Researcher: A protein surface mixes greasy patches with polar and charged groups, so a binder has to cover the first without stranding the second away from water. Here that surface belongs to a FlgD Ig-like domain-containing protein, possibly just one domain of it, and the binder is a 79-residue minibinder.

Target: MFNSYLLGSGAPAVASFEITPSDTTTFPRAIRAVTINAGGTLAWRGDDGQINQTSPLPAGTYPLSADRILESGTTATGITGWV

Starting binder: SPKTFEEAVDEALDIVAAEYEKNGGKYDDNLVQFMHLAVIDVLIENGFMSEDGLDLDLIEKAFSQVKEKLFAKYGLKPQ

Modeller: Every structure and outcome here is a prediction, with no measured affinity behind it. Each trial mutates the parent, meaning the best binder so far. The starting design has no reliably modelled position on the target.

Researcher: What happens with p.Ala17Ser and p.Ala38Thr together?

Modeller: The pair ranks lower. Both add hydroxyls, in binder helices 1 and 2 respectively, and both replace alanine, a good helix former. Neither design docks reliably, so contacts cannot explain the drop.

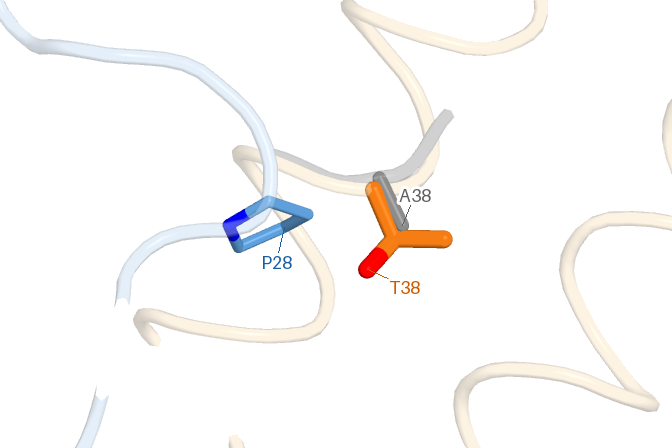
Mutation p.Ala38Thr near target Pro28, with the old side chain gray, the new one orange and target residues blue. These views use one predicted model apiece and draw its polar contacts as dashes; the text follows the consensus of the predictions, so the two can differ.

Researcher: And p.Phe34Glu, in helix 2?

Modeller: It is computed to be unfavorable. Trading an aromatic ring for a charge may remove useful nonpolar surface, but the docking is uncertain before and after.

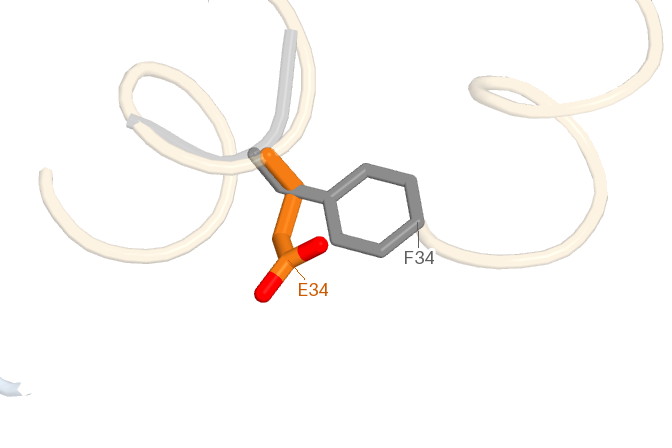
Mutation p.Phe34Glu, with the old binder overlaid on the new pose and no target residue close enough to draw.

Researcher: What about p.Asn30Pro, in the same helix?

Modeller: This variant is expected to be a weaker binder. Proline restricts the backbone and cannot donate hydrogen bonds, though there are no trustworthy contacts to compare.

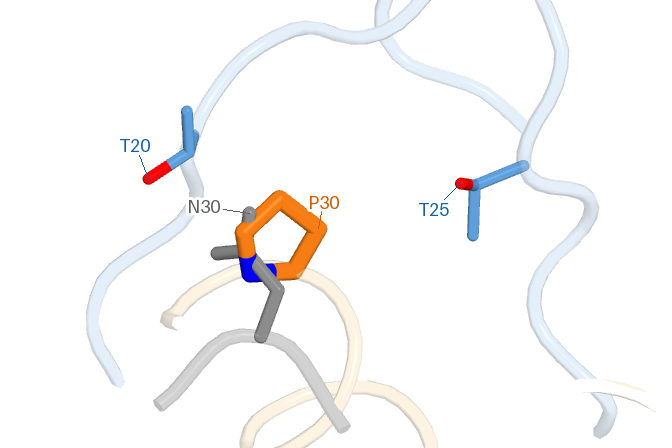
Mutation p.Asn30Pro with target Thr20 and Thr25.

Researcher: How does p.Val32Gly fare?

Modeller: It ranks about level with the parent, which we keep. Removing this helix 2 side chain leaves the placement unresolved.

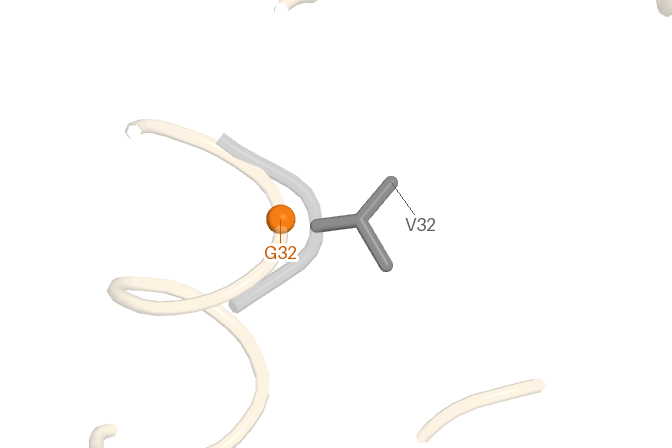
Mutation p.Val32Gly, with no target residue close enough to draw.

Researcher: And p.Asp52Met, in a binder loop?

Modeller: It ranks lower. A flexible, nonpolar side chain replaces an acid, but without a dependable pose the cause is unclear. The starting design remains the parent.

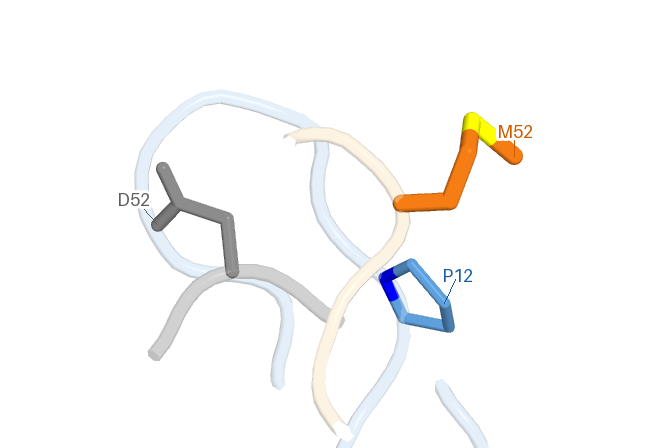
Mutation p.Asp52Met near target Pro12, with the old binder overlaid on the new pose.

Researcher: What do p.Gln33Asn and p.Glu51Asp do together?

Modeller: The modelled interface improves, and this becomes the parent. A credible pose now appears. Binder Asn33, in helix 2, hydrogen-bonds to the backbone of target Met1 and Glu18 and rests against Phe17. In the loop, binder Asp51 forms a salt bridge with target Arg29 and a backbone hydrogen bond to Arg32. Each mutation keeps its functional group but removes a methylene, which may position that group better. Neither can take the credit alone.

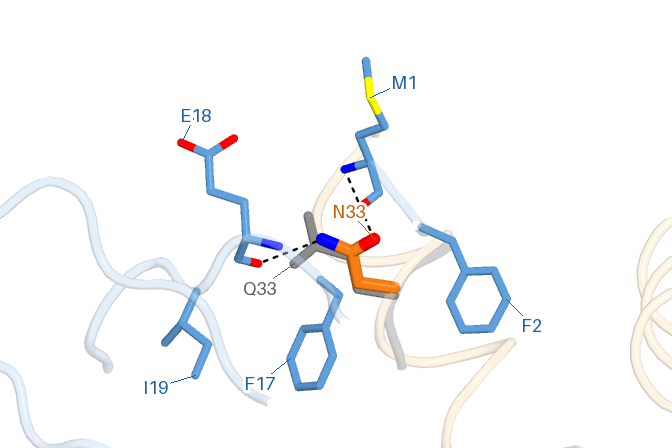
Mutation p.Gln33Asn with target Met1, Phe2, Phe17, Glu18 and Ile19.

Researcher: What about p.Ile40Met?

Modeller: The variant is expected to be a much weaker binder. In helix 2 of the parent, Ile40 lies against target Phe2, and with methionine the docking becomes unreliable. A flexible, unbranched chain may fit that ring less snugly.

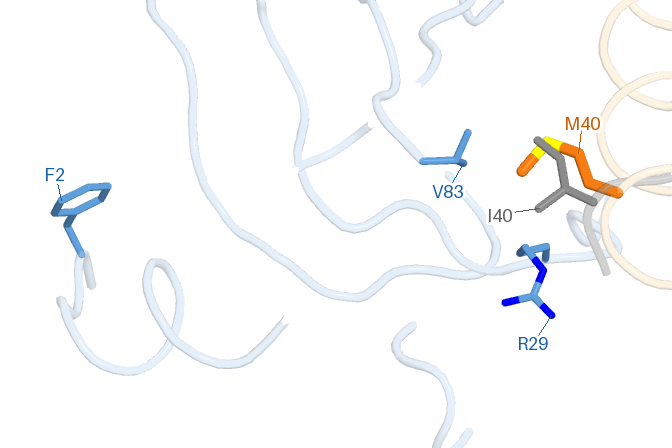
Mutation p.Ile40Met with target Phe2, Arg29 and Val83.

Researcher: And p.Asn33Lys with p.Asp41Val?

Modeller: The modelled interface deteriorates sharply, leaving no dependable pose. Lysine lacks the amide with which binder Asn33 engaged the target backbone. Binder Asp41, also in helix 2, lay against target Pro28 and Arg29 and formed a salt bridge with that arginine, which valine cannot do. Either change could be responsible.

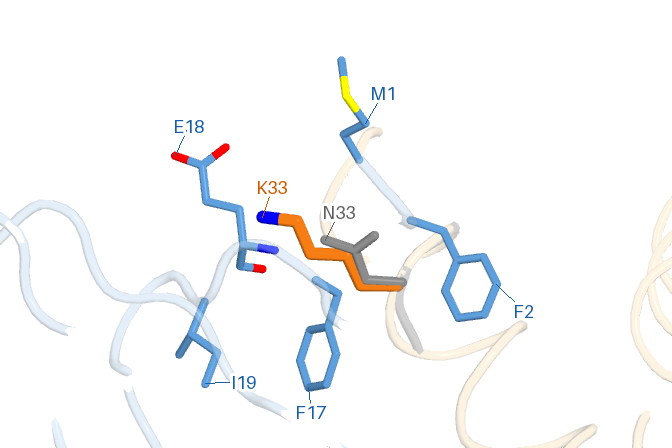
Mutation p.Asn33Lys overlaid on the parent's pose, with target Met1, Phe2, Phe17, Glu18 and Ile19.

Researcher: How about p.Leu37Val with p.Asp51Gly?

Modeller: Together they rank far lower, and the placement turns uncertain. Binder Leu37, in helix 2, nestled among target Phe17, Phe27, Pro28 and Val83, and valine has less reach. Glycine removes the charge that paired with target Arg29 and may loosen the binder's loop. This trial cannot separate those effects.

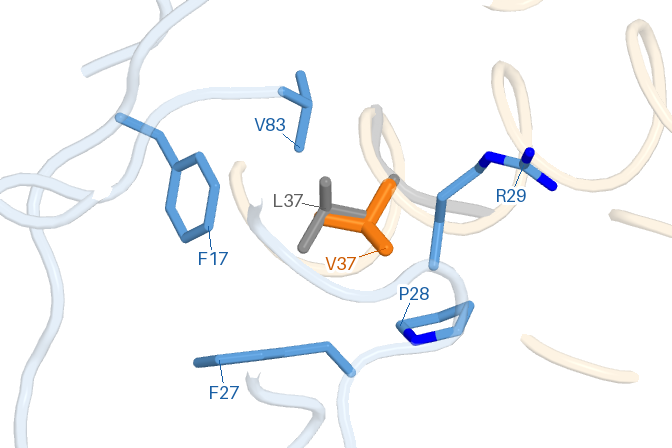
Mutation p.Leu37Val overlaid on the parent's pose, with target Phe17, Phe27, Pro28, Arg29 and Val83.

Researcher: What does p.Asn33Gln do by itself?

Modeller: This reversal is computed to be strongly unfavorable. The pose is no longer credible, even with Asp51 still in the binder. Glutamine offers the same amide on a longer arm, so the hydrogen bonds to the backbone of target Met1 and Glu18 probably depend on asparagine's shorter reach.

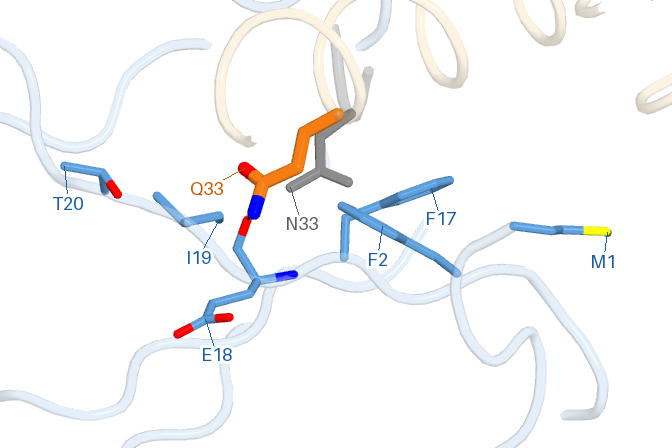
Mutation p.Asn33Gln with target Met1, Phe2, Phe17, Glu18, Ile19 and Thr20.

Researcher: And p.Asp51Asn with p.Glu60Val?

Modeller: We expect a much weaker binder, and its docking is unresolved. Asparagine keeps aspartate's size but lacks the charge for a salt bridge with target Arg29. Binder Glu60, in helix 3, only grazed target Phe2. That makes position 51 the likelier cause, although it is not isolated.

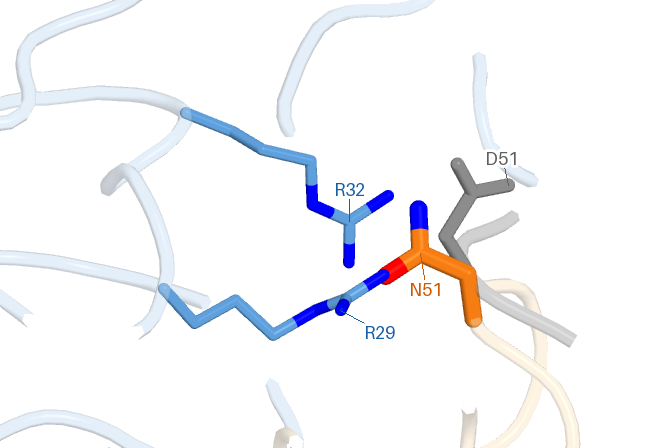
Mutation p.Asp51Asn with target Arg29 and Arg32.

Researcher: What happens with p.Ile40Phe?

Modeller: It ranks far below the parent. Isoleucine's contact with target Phe2 gives way to an uncertain pose. Aromatic rings can pair well, but this one may be too bulky. As with methionine, being hydrophobic does not seem to be enough.

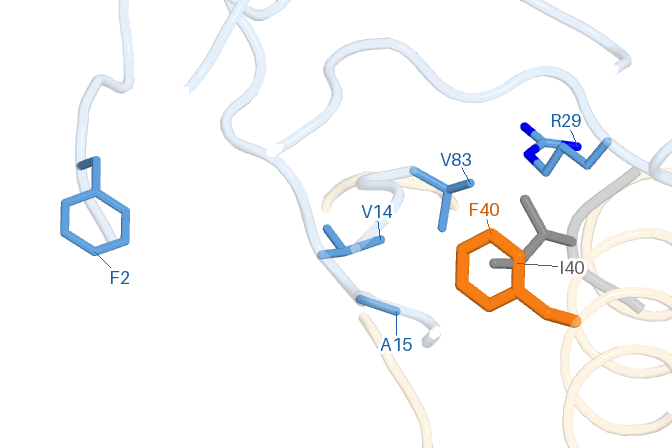
Mutation p.Ile40Phe with target Phe2, Val14, Ala15, Arg29 and Val83.

Researcher: And p.Asp41Ser?

Modeller: The modelled interface deteriorates badly, with no reliable docking left. Serine is polar but short and neutral, so it cannot reproduce the salt bridge to target Arg29 and offers less surface to Pro28. This single mutation suggests that Asp41 matters in its own right.

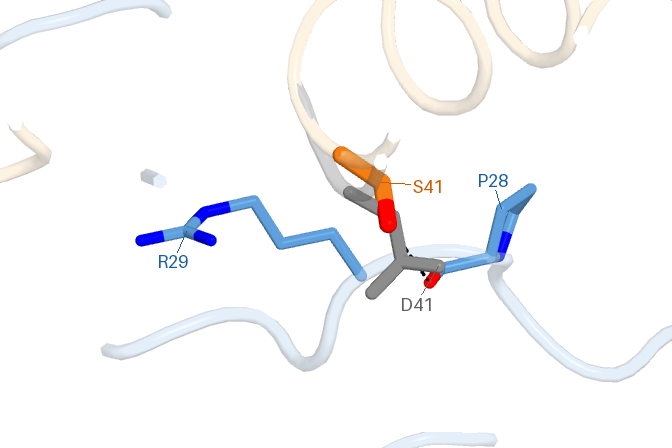
Mutation p.Asp41Ser with target Pro28 and Arg29.

Researcher: What about p.Ile15Thr, in helix 1?

Modeller: It ranks higher and becomes the parent. Threonine, smaller and more polar but still branched, touches target Pro28 just as isoleucine did. Elsewhere, binder Lys22 stops resting against target Thr24. These contacts do not account for the gain.

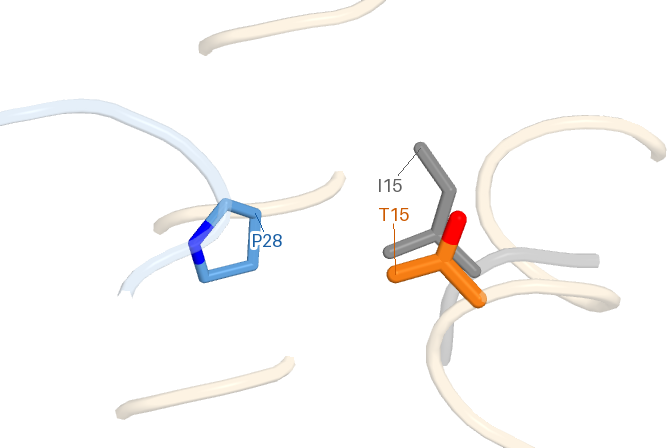
Mutation p.Ile15Thr with target Pro28.

Researcher: How does p.Leu37Val fare alone on this parent?

Modeller: It is expected to be a stronger binder, so we adopt it. Valine keeps leucine's contacts with target Phe17 and Pro28, gives up Phe27 and Val83, and reaches Arg29. Binder Ile40 regains its contact with target Phe2, and binder Leu54 now meets target Ala13. The smaller side chain may let the helix settle closer. This points toward p.Asp51Gly as the problem in the earlier pairing, although that parent lacked Thr15.

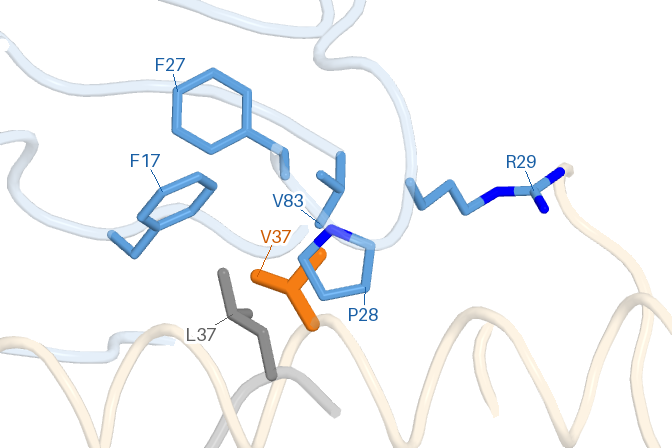
Mutation p.Leu37Val with target Phe17, Phe27, Pro28, Arg29 and Val83.

Researcher: And p.Asn30Pro in this setting?

Modeller: It is computed to be highly unfavorable. Binder Asn30 hydrogen-bonds to target Thr20, whereas proline merely leans on it. Binder Asn33 also loses its packing against target Met1 and its hydrogen bond to the Phe2 backbone, while binder His36 parts from Phe2. Proline, which also set back the starting design, may shift this end of helix 2.

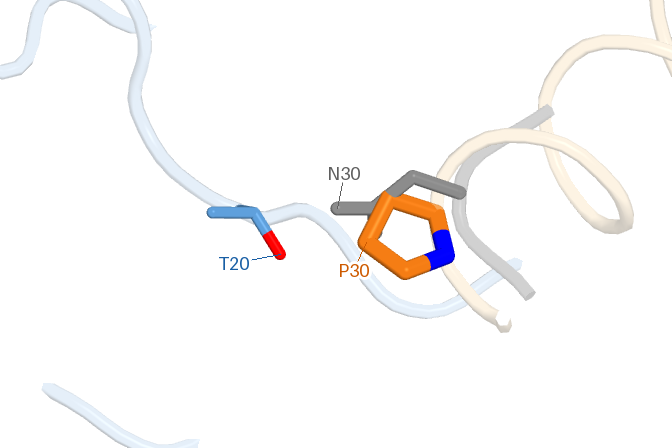
Mutation p.Asn30Pro with target Thr20.

Researcher: What about p.Asn23Glu with p.Ile40Val?

Modeller: The pair ranks far lower and cannot be placed reliably. Binder Asn23, in helix 1, had no persistent target contact, while Ile40 lay against target Phe2. Valine may be too short there, which would fit a need for isoleucine's particular shape, but the added charge could also contribute.

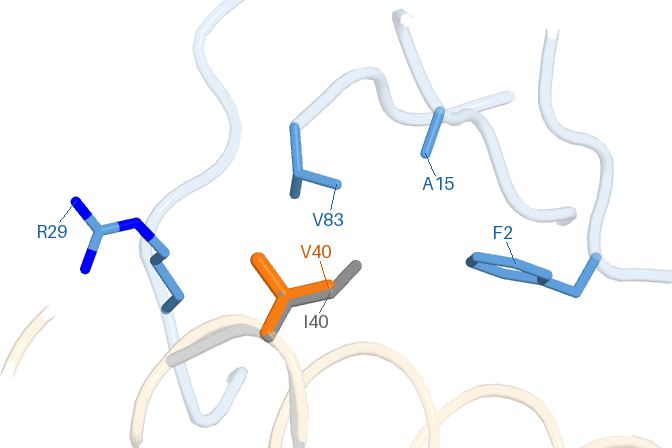
Mutation p.Ile40Val overlaid on the parent's pose, with target Phe2, Ala15, Arg29 and Val83.

Researcher: Which design comes out best overall?

Modeller: The one carrying p.Ile15Thr, p.Gln33Asn, p.Leu37Val and p.Glu51Asp. It ranks far above the start, and its interface is predicted with confidence.

Final binder: SPKTFEEAVDEALDTVAAEYEKNGGKYDDNLVNFMHVAVIDVLIENGFMSDDGLDLDLIEKAFSQVKEKLFAKYGLKPQ

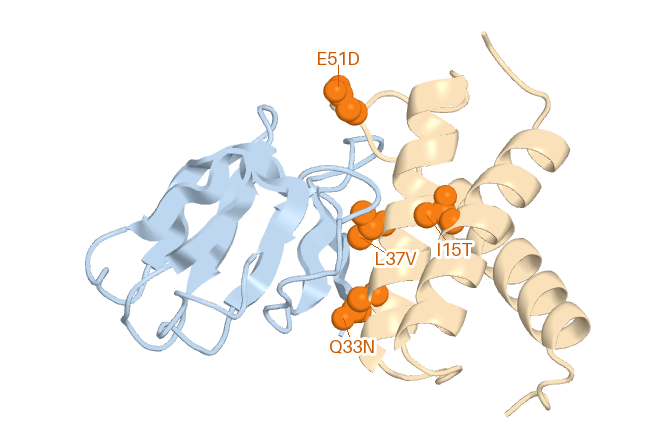
The final complex, with the target pale blue, the binder pale orange and side chains that differ from the start as orange spheres.

Researcher: So what does this target want from a binder?

Modeller: The predictions favor an interface built around helix 2, with closely fitted side chains. Its nonpolar part places binder Val37 against target Phe17 and Pro28, and Ile40 and His36 against target Phe2. Binder Thr15, Phe34 and Ala38 also cover target Pro28, while binder Leu54 and Leu56 meet target Ala13.

For the polar part, they favor short amides: binder Asn33 for the backbone of target Met1, Phe2 and Glu18, and binder Asn30 for target Thr20. Target Arg29 is met by the acids at binder positions 41, 45 and 51, though Glu45 is never varied and Asp51 changes only alongside other mutations.

In the binder, the predictions argue against proline at 30, a longer side chain at 33, glutamate at 34, losing the charge at 41 or probably 51, and replacing Ile40 with another hydrophobic shape.